Biochemist: The target is elongation factor 1-beta from candidate division MSBL1: MSEVAVTLQIMPDGTEIDLDKLEEKVKKAIEVESLKREPVAFGLESLRVITVIPDASGGTDKIEEKILAIDGVQNVKVTDVRRLL

The starting antibody Fv, numbered sequentially along each chain, is: VH: QVQLVQSGAEVKETGESLNISCKVSGNSFTDDYISWVRQMPGNGLEWMGRINPKNSITNYRPSFQGHVTISADKSTSTAYLQWRSLKASDTAMYYCARIGDPTPDDNGFVYAMDIWGQGTMVTVSS VL: EIVMTQSPLTLPVTPGAPASISCRSSQSLLASNGFNFLDWYLQKPGQSPQLLIYLDNNRFSGVPDRFSGSGSGTDFTLKISRVEAEDVGVYYCMQSIYSQDFGQGTRLEIK

Predicted structure:
Amino acid sequence: MSEVAVTLQIMPDGTEIDLDKLEEKVKKAIEVESLKREPVAFGLESLRVITVIPDASGGTDKIEEKILAIDGVQNVKVTDVRRLL
Amino acid sequence: QVQLVQSGAEVKETGESLNISCKVSGNSFTDDYISWVRQMPGNGLEWMGRINPKNSITNYRPSFQGHVTISADKSTSTAYLQWRSLKASDTAMYYCARIGDPTPDDNGFVYAMDIWGQGTMVTVSS
Amino acid sequence: EIVMTQSPLTLPVTPGAPASISCRSSQSLLASNGFNFLDWYLQKPGQSPQLLIYLDNNRFSGVPDRFSGSGSGTDFTLKISRVEAEDVGVYYCMQSIYSQDFGQGTRLEIK
């Protein structure tokens, strides 16, 4: 069975967003293999998330839509897509 | 082509109030932060604070907390720096600057003060 | 707050010669993601500051390639490979990892 590791960078609305709660919402929305906070500048942070999905899913649009629907998310970007051996 | 246009020079007396403005044109006002920077005569740059125009949440350098108020008006795409009571030591050039993404793809994940207003000179006499 | 210390404070340079400006921070600016949150600005005489370099070594759009940034942690350098007359002004480093703290500035002059 072929799987794909997708790396997402998730930008919260601002410094006032509770990142602990945002992480919980992300974990409920998608399968999370890894989650880290990354500084962006000026006290802002983003979330770097790795998720694994079936290769047959037809791209990353569905998980991007799920993440964008979360209250407190400004934006999401797919930064890497890799097939798992 | 985002531009920040500041209000004109001010000559005031100690104890007077003042409101100076920074109007943003050429993009969405609520997408980026606005910072205020002071430059006292003959001195370097000093960050005062910033505002997120989307929700009006501010962050101040502690030395400016309570002395100035930073605000924003979404309907006019304008940020403000306000004093209730000016001191002679408030004599300075004041810049607004956008905290936005300086990269070519501008996706909101890298931030710098990449676009600056022309400055507002404030002179306070005793 | 992070204290940012620049040296030299005044830098006289012969046109066409290289220039180097040092910036030191009281705390590390290296984040867990491997980036250094250190920006460089130039304020030309009578002008607003302008961004030159962001995240230690990335040139802002329109900045000539004779400008380069390097360093890590607490020690950073801005280099100008061949100084031109238009490079005159005051150069500021600034940390951007939390709030913003500027160095005191380095005035570059043509001698």

Structural biologist: The structures and binding effects are predictions and could be mistaken.

Biochemist: Would you expect light-chain N33L to help engage the target?

Structural biologist: No, it should hinder engagement. The asparagine only grazes target E38 and P39, and the mutant cannot be placed reliably, so the cause is unclear.

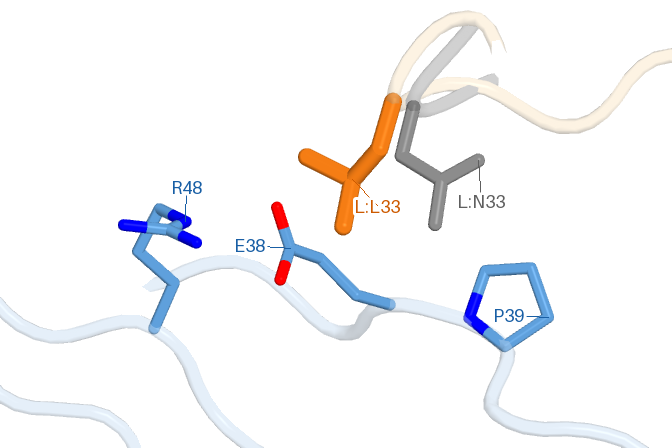
Light-chain N33L, overlaid on the earlier pose, with the old side chain gray, the new orange, and target E38, P39 and R48 blue. Only one of the repeated predictions is pictured each time, with dashes for its possible hydrogen bonds; the description keeps to bonds found in a majority of the models.

Biochemist: How should heavy-chain I99L bind compared with the running best?

Structural biologist: About the same, so isoleucine stays. Both side chains rest against target F42. New polar contacts elsewhere may offset lost packing around target F42 and L44.

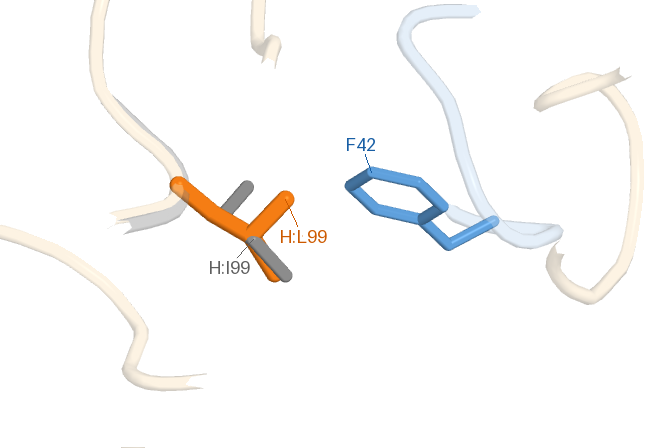
Heavy-chain I99L beside target F42, with the old binder overlaid on the new pose.

Biochemist: Would heavy-chain I57Y and I99F with light-chain N33L and Q100S be worth keeping?

Structural biologist: No, predicted binding declines sharply. Heavy-chain I57 originally contacts target E16, while heavy-chain I99 and light-chain Q100 meet target F42. The mutant has no dependable pose; light-chain N33L is unfavorable alone, but the others' shares are unknown.

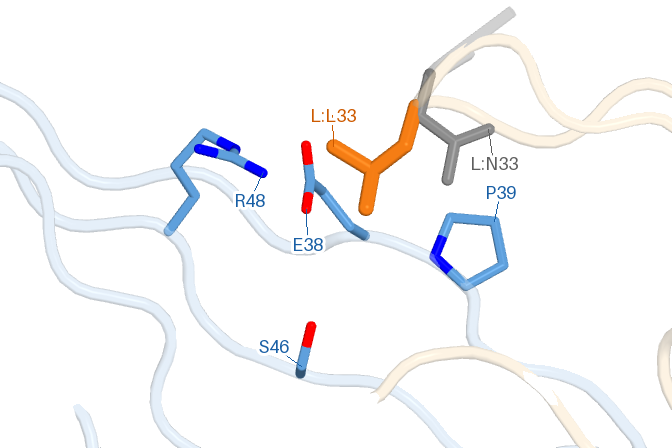
Light-chain N33L, overlaid on the earlier pose, near target E38, P39, S46 and R48.

Biochemist: Do heavy-chain T103G, N107E and Y111L with light-chain I97L strengthen binding?

Structural biologist: Yes, predicted binding strengthens, making this the running best. Heavy-chain L111 keeps tyrosine's hydrophobic contacts with target M11, V40 and F42, though not L44. Heavy-chain 107 loses its backbone hydrogen bond to target N75; the other two positions make little contact either way. Heavy-chain Y33, N52 and K54 gain hydrogen bonds to target D13, Q74 and V73, respectively. No single change can take the credit here.

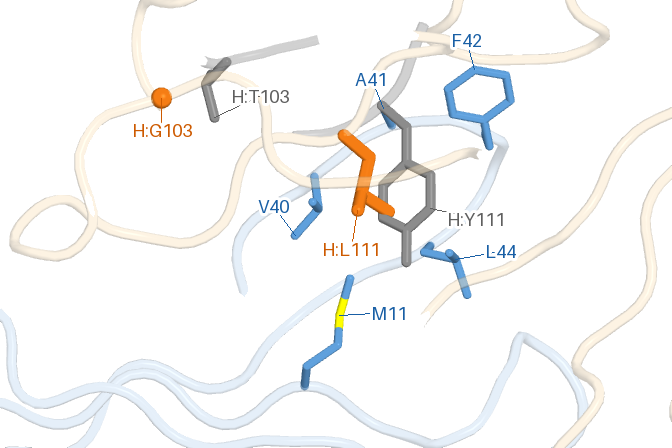
Heavy-chain Y111L and T103G, with target M11, V40, F42 and L44.

Biochemist: Which way does binding move with light-chain N33I and M94I?

Structural biologist: Downward, by prediction. In the running best, light-chain N33 hydrogen-bonds to the backbone of target P39, where isoleucine can only pack. Light-chain I94 also loses methionine's contact with target F42. Either loss could matter.

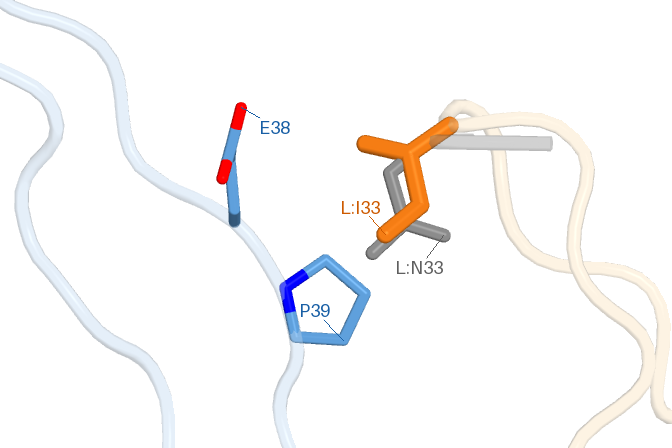
Light-chain N33I beside target E38 and P39.

Biochemist: Is heavy-chain N52R neutral for binding?

Structural biologist: No, it is predicted to be very detrimental. Arginine keeps the hydrogen bond to target D13's backbone but loses the one to Q74. Heavy-chain Y33 and K54 also lose bonds to the target backbone, suggesting that the long side chain disrupts a closely fitted polar network.

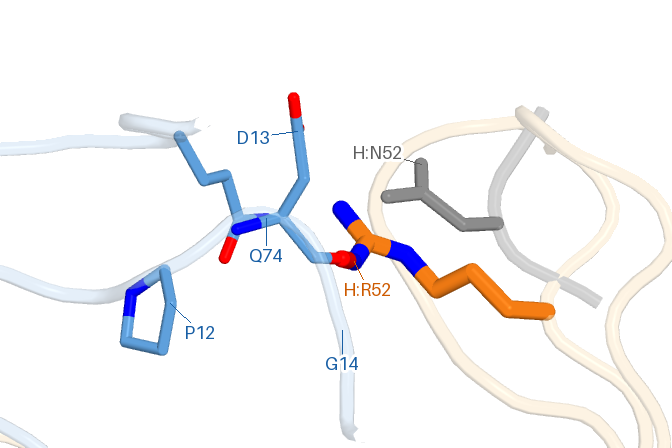
Heavy-chain N52R with target P12, D13, G14 and Q74.

Biochemist: Would you expect heavy-chain K54F with light-chain S96A to help?

Structural biologist: No, they should hinder engagement. Phenylalanine forfeits lysine's salt bridge with target D13 and its hydrogen bond to the V73 backbone. Light-chain A96 retains serine's backbone bond and packing with target F42, so losing the lysine is the likelier cause.

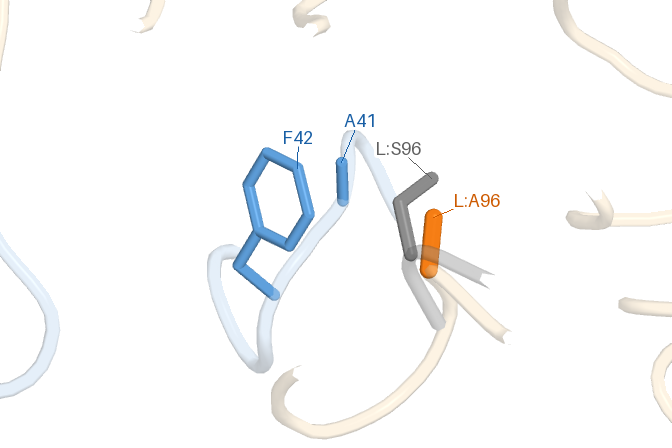
Light-chain S96A beside target A41 and F42.

Biochemist: How should heavy-chain T30S, N52H and D101N with light-chain L97F compare with the running best?

Structural biologist: That mutant should bind worse. Heavy-chain 30 and 52 lose hydrogen bonds to target Q74, and neutralizing heavy-chain D101 removes its salt bridge with target K77. Light-chain F97 gains packing on target P39 and backbone bonds with F42 and G43, apparently too little to compensate.

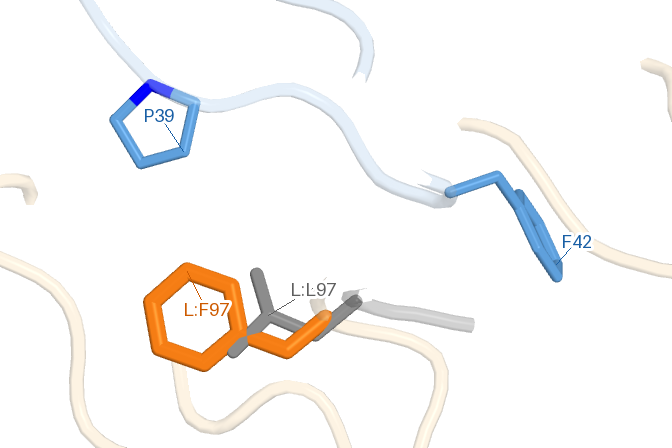
Light-chain L97F with target P39 and F42.

Biochemist: Would heavy-chain N55F be worth keeping?

Structural biologist: No, modelled binding declines. Asparagine only brushes target D13 and E16, whereas phenylalanine presses against both, and heavy-chain K54 loses its bond to target V73. A nonpolar ring here may suit those acidic neighbors poorly.

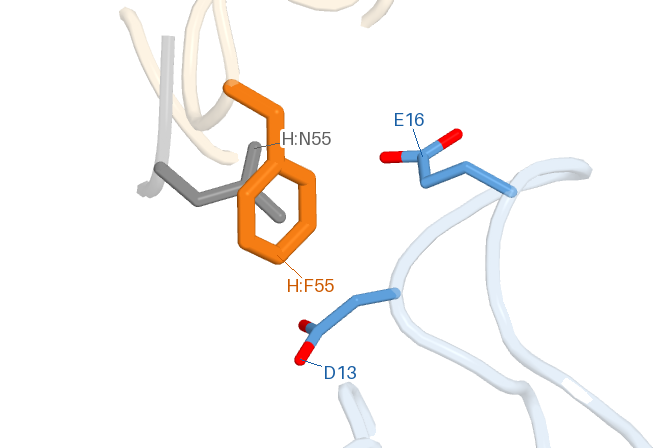
Heavy-chain N55F beside target D13 and E16.

Biochemist: Do heavy-chain Y33F and I57L strengthen binding?

Structural biologist: Yes, they are predicted to, and both carry forward. Phenylalanine keeps the ring's contacts with target D13 and L44 while giving up hydrogen bonds to the P12 and D13 backbone, so the hydroxyl seems dispensable. Heavy-chain L57 keeps contact with target E16 and adds D13. Their contributions cannot be separated.

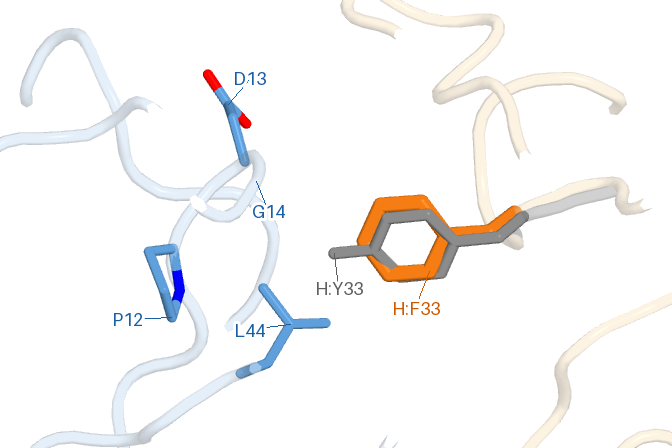
Heavy-chain Y33F with target P12, D13, G14 and L44.

Biochemist: Which way does binding move with heavy-chain L57H?

Structural biologist: Upward in the predictions, giving a new running best. Histidine stays against target E16 but leaves D13, and its polar ring may suit this acidic surface better than leucine or isoleucine. Light-chain L97 and Y98 also gain backbone bonds with target F42 and G43, respectively.

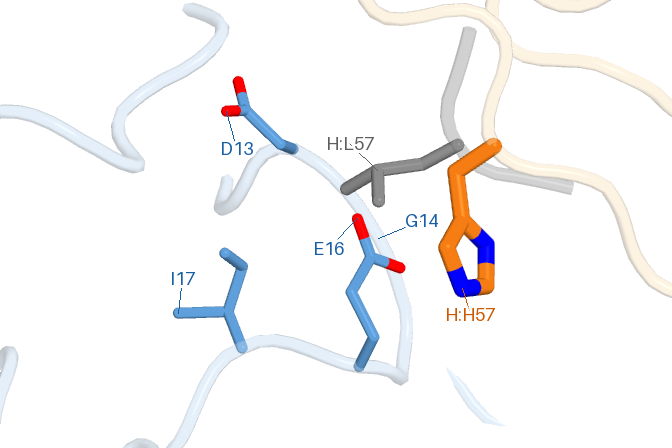
Heavy-chain L57H with target D13, G14, E16 and I17.

Biochemist: Is heavy-chain L111Y a neutral change?

Structural biologist: No, restoring tyrosine is predicted to be strongly detrimental. It keeps contact with target M11, V40 and F42 and regains L44, but backbone bonds disappear between heavy-chain E107 and target K77, and between light-chain L97 and target F42. The smaller leucine may let the surrounding loops settle better.

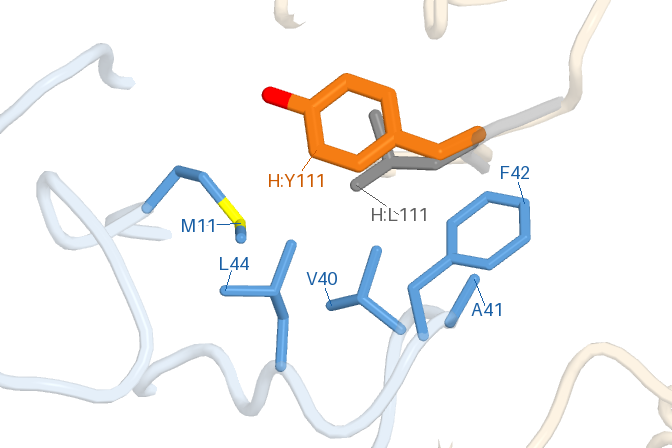
Heavy-chain L111Y with target M11, V40, F42 and L44.

Biochemist: Would you expect light-chain Y98E to help?

Structural biologist: No, predicted engagement seems unaffected, so tyrosine stays. Glutamate loses the backbone bond with target G43 and merely skims F42 and G43, suggesting that this bond contributes little.

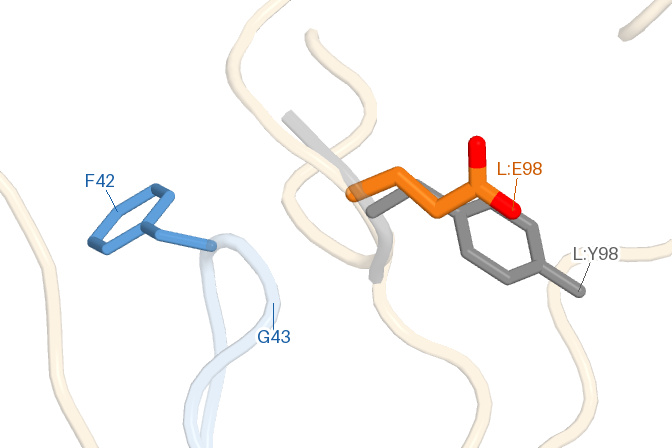
Light-chain Y98E beside target F42 and G43.

Biochemist: How should heavy-chain N55F and I99K with light-chain A31V and L97G compare with the running best?

Structural biologist: They should bind far worse, with no trustworthy pose. Beforehand, heavy-chain I99 meets target F42, light-chain A31 meets target P39, and light-chain L97 bonds to the target backbone. Burying a charge beside target F42 could be costly, but heavy-chain N55F is already unfavorable alone, and the blame cannot be divided.

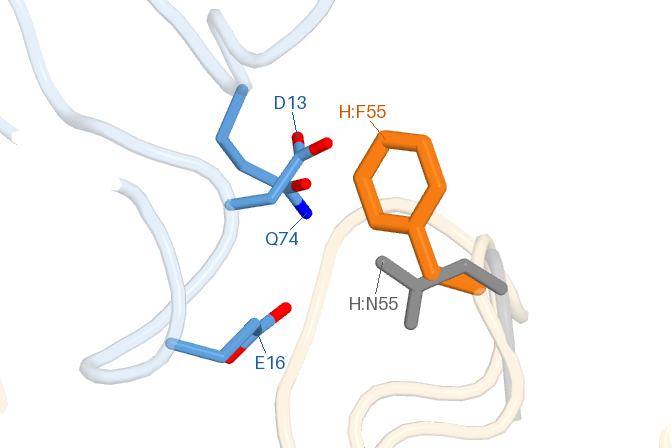
Heavy-chain N55F, overlaid on the earlier pose, near target D13, E16 and Q74.

Biochemist: Would heavy-chain L111K be worth keeping?

Structural biologist: No, predicted binding falls steeply. Lysine contacts target V40, F42 and L44 but loses M11, and its charge probably suits this hydrophobic patch poorly. Heavy-chain T30, N52 and K54 also lose hydrogen bonds at target Q74 and V73.

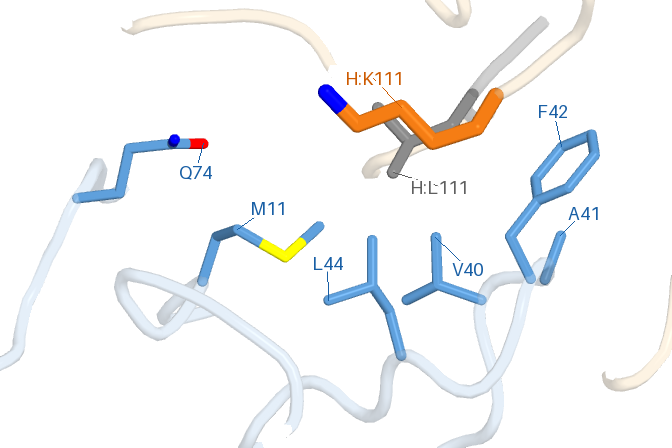
Heavy-chain L111K with target M11, V40, F42, L44 and Q74.

Biochemist: Which design is best overall?

Structural biologist: The one carrying heavy-chain Y33F, I57H, T103G, N107E and Y111L with light-chain I97L, predicted to bind far better than the start: VH: QVQLVQSGAEVKETGESLNISCKVSGNSFTDDFISWVRQMPGNGLEWMGRINPKNSHTNYRPSFQGHVTISADKSTSTAYLQWRSLKASDTAMYYCARIGDPGPDDEGFVLAMDIWGQGTMVTVSS VL: EIVMTQSPLTLPVTPGAPASISCRSSQSLLASNGFNFLDWYLQKPGQSPQLLIYLDNNRFSGVPDRFSGSGSGTDFTLKISRVEAEDVGVYYCMQSLYSQDFGQGTRLEIK

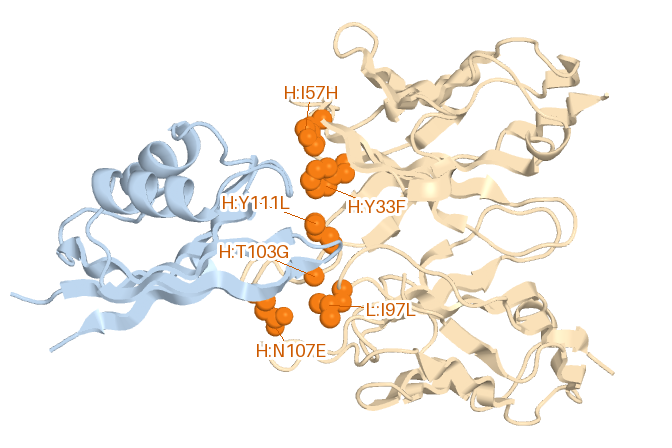
The final complex, with the target pale blue, the binder pale orange, and side chains that differ from the start as orange spheres.

Biochemist: What does this target want from a binder?

Structural biologist: The predictions favor nonpolar cover for target M11 and P39 through L44, supplied by heavy-chain F33, I99, F109 and L111 and light-chain F37 and M94. Light-chain 96 and 97 add backbone bonds at target F42 and G43.

Around that core, they favor polar partners: heavy-chain N52 for target D13 and Q74, heavy-chain K54 for target D13, heavy-chain H57 for target E16, heavy-chain D101 for target K77, and light-chain N33 for target P39's backbone. They disfavor tyrosine or lysine at heavy-chain 111, arginine at heavy-chain 52, and nonpolar replacements for heavy-chain N55 or light-chain N33, even where those add packing.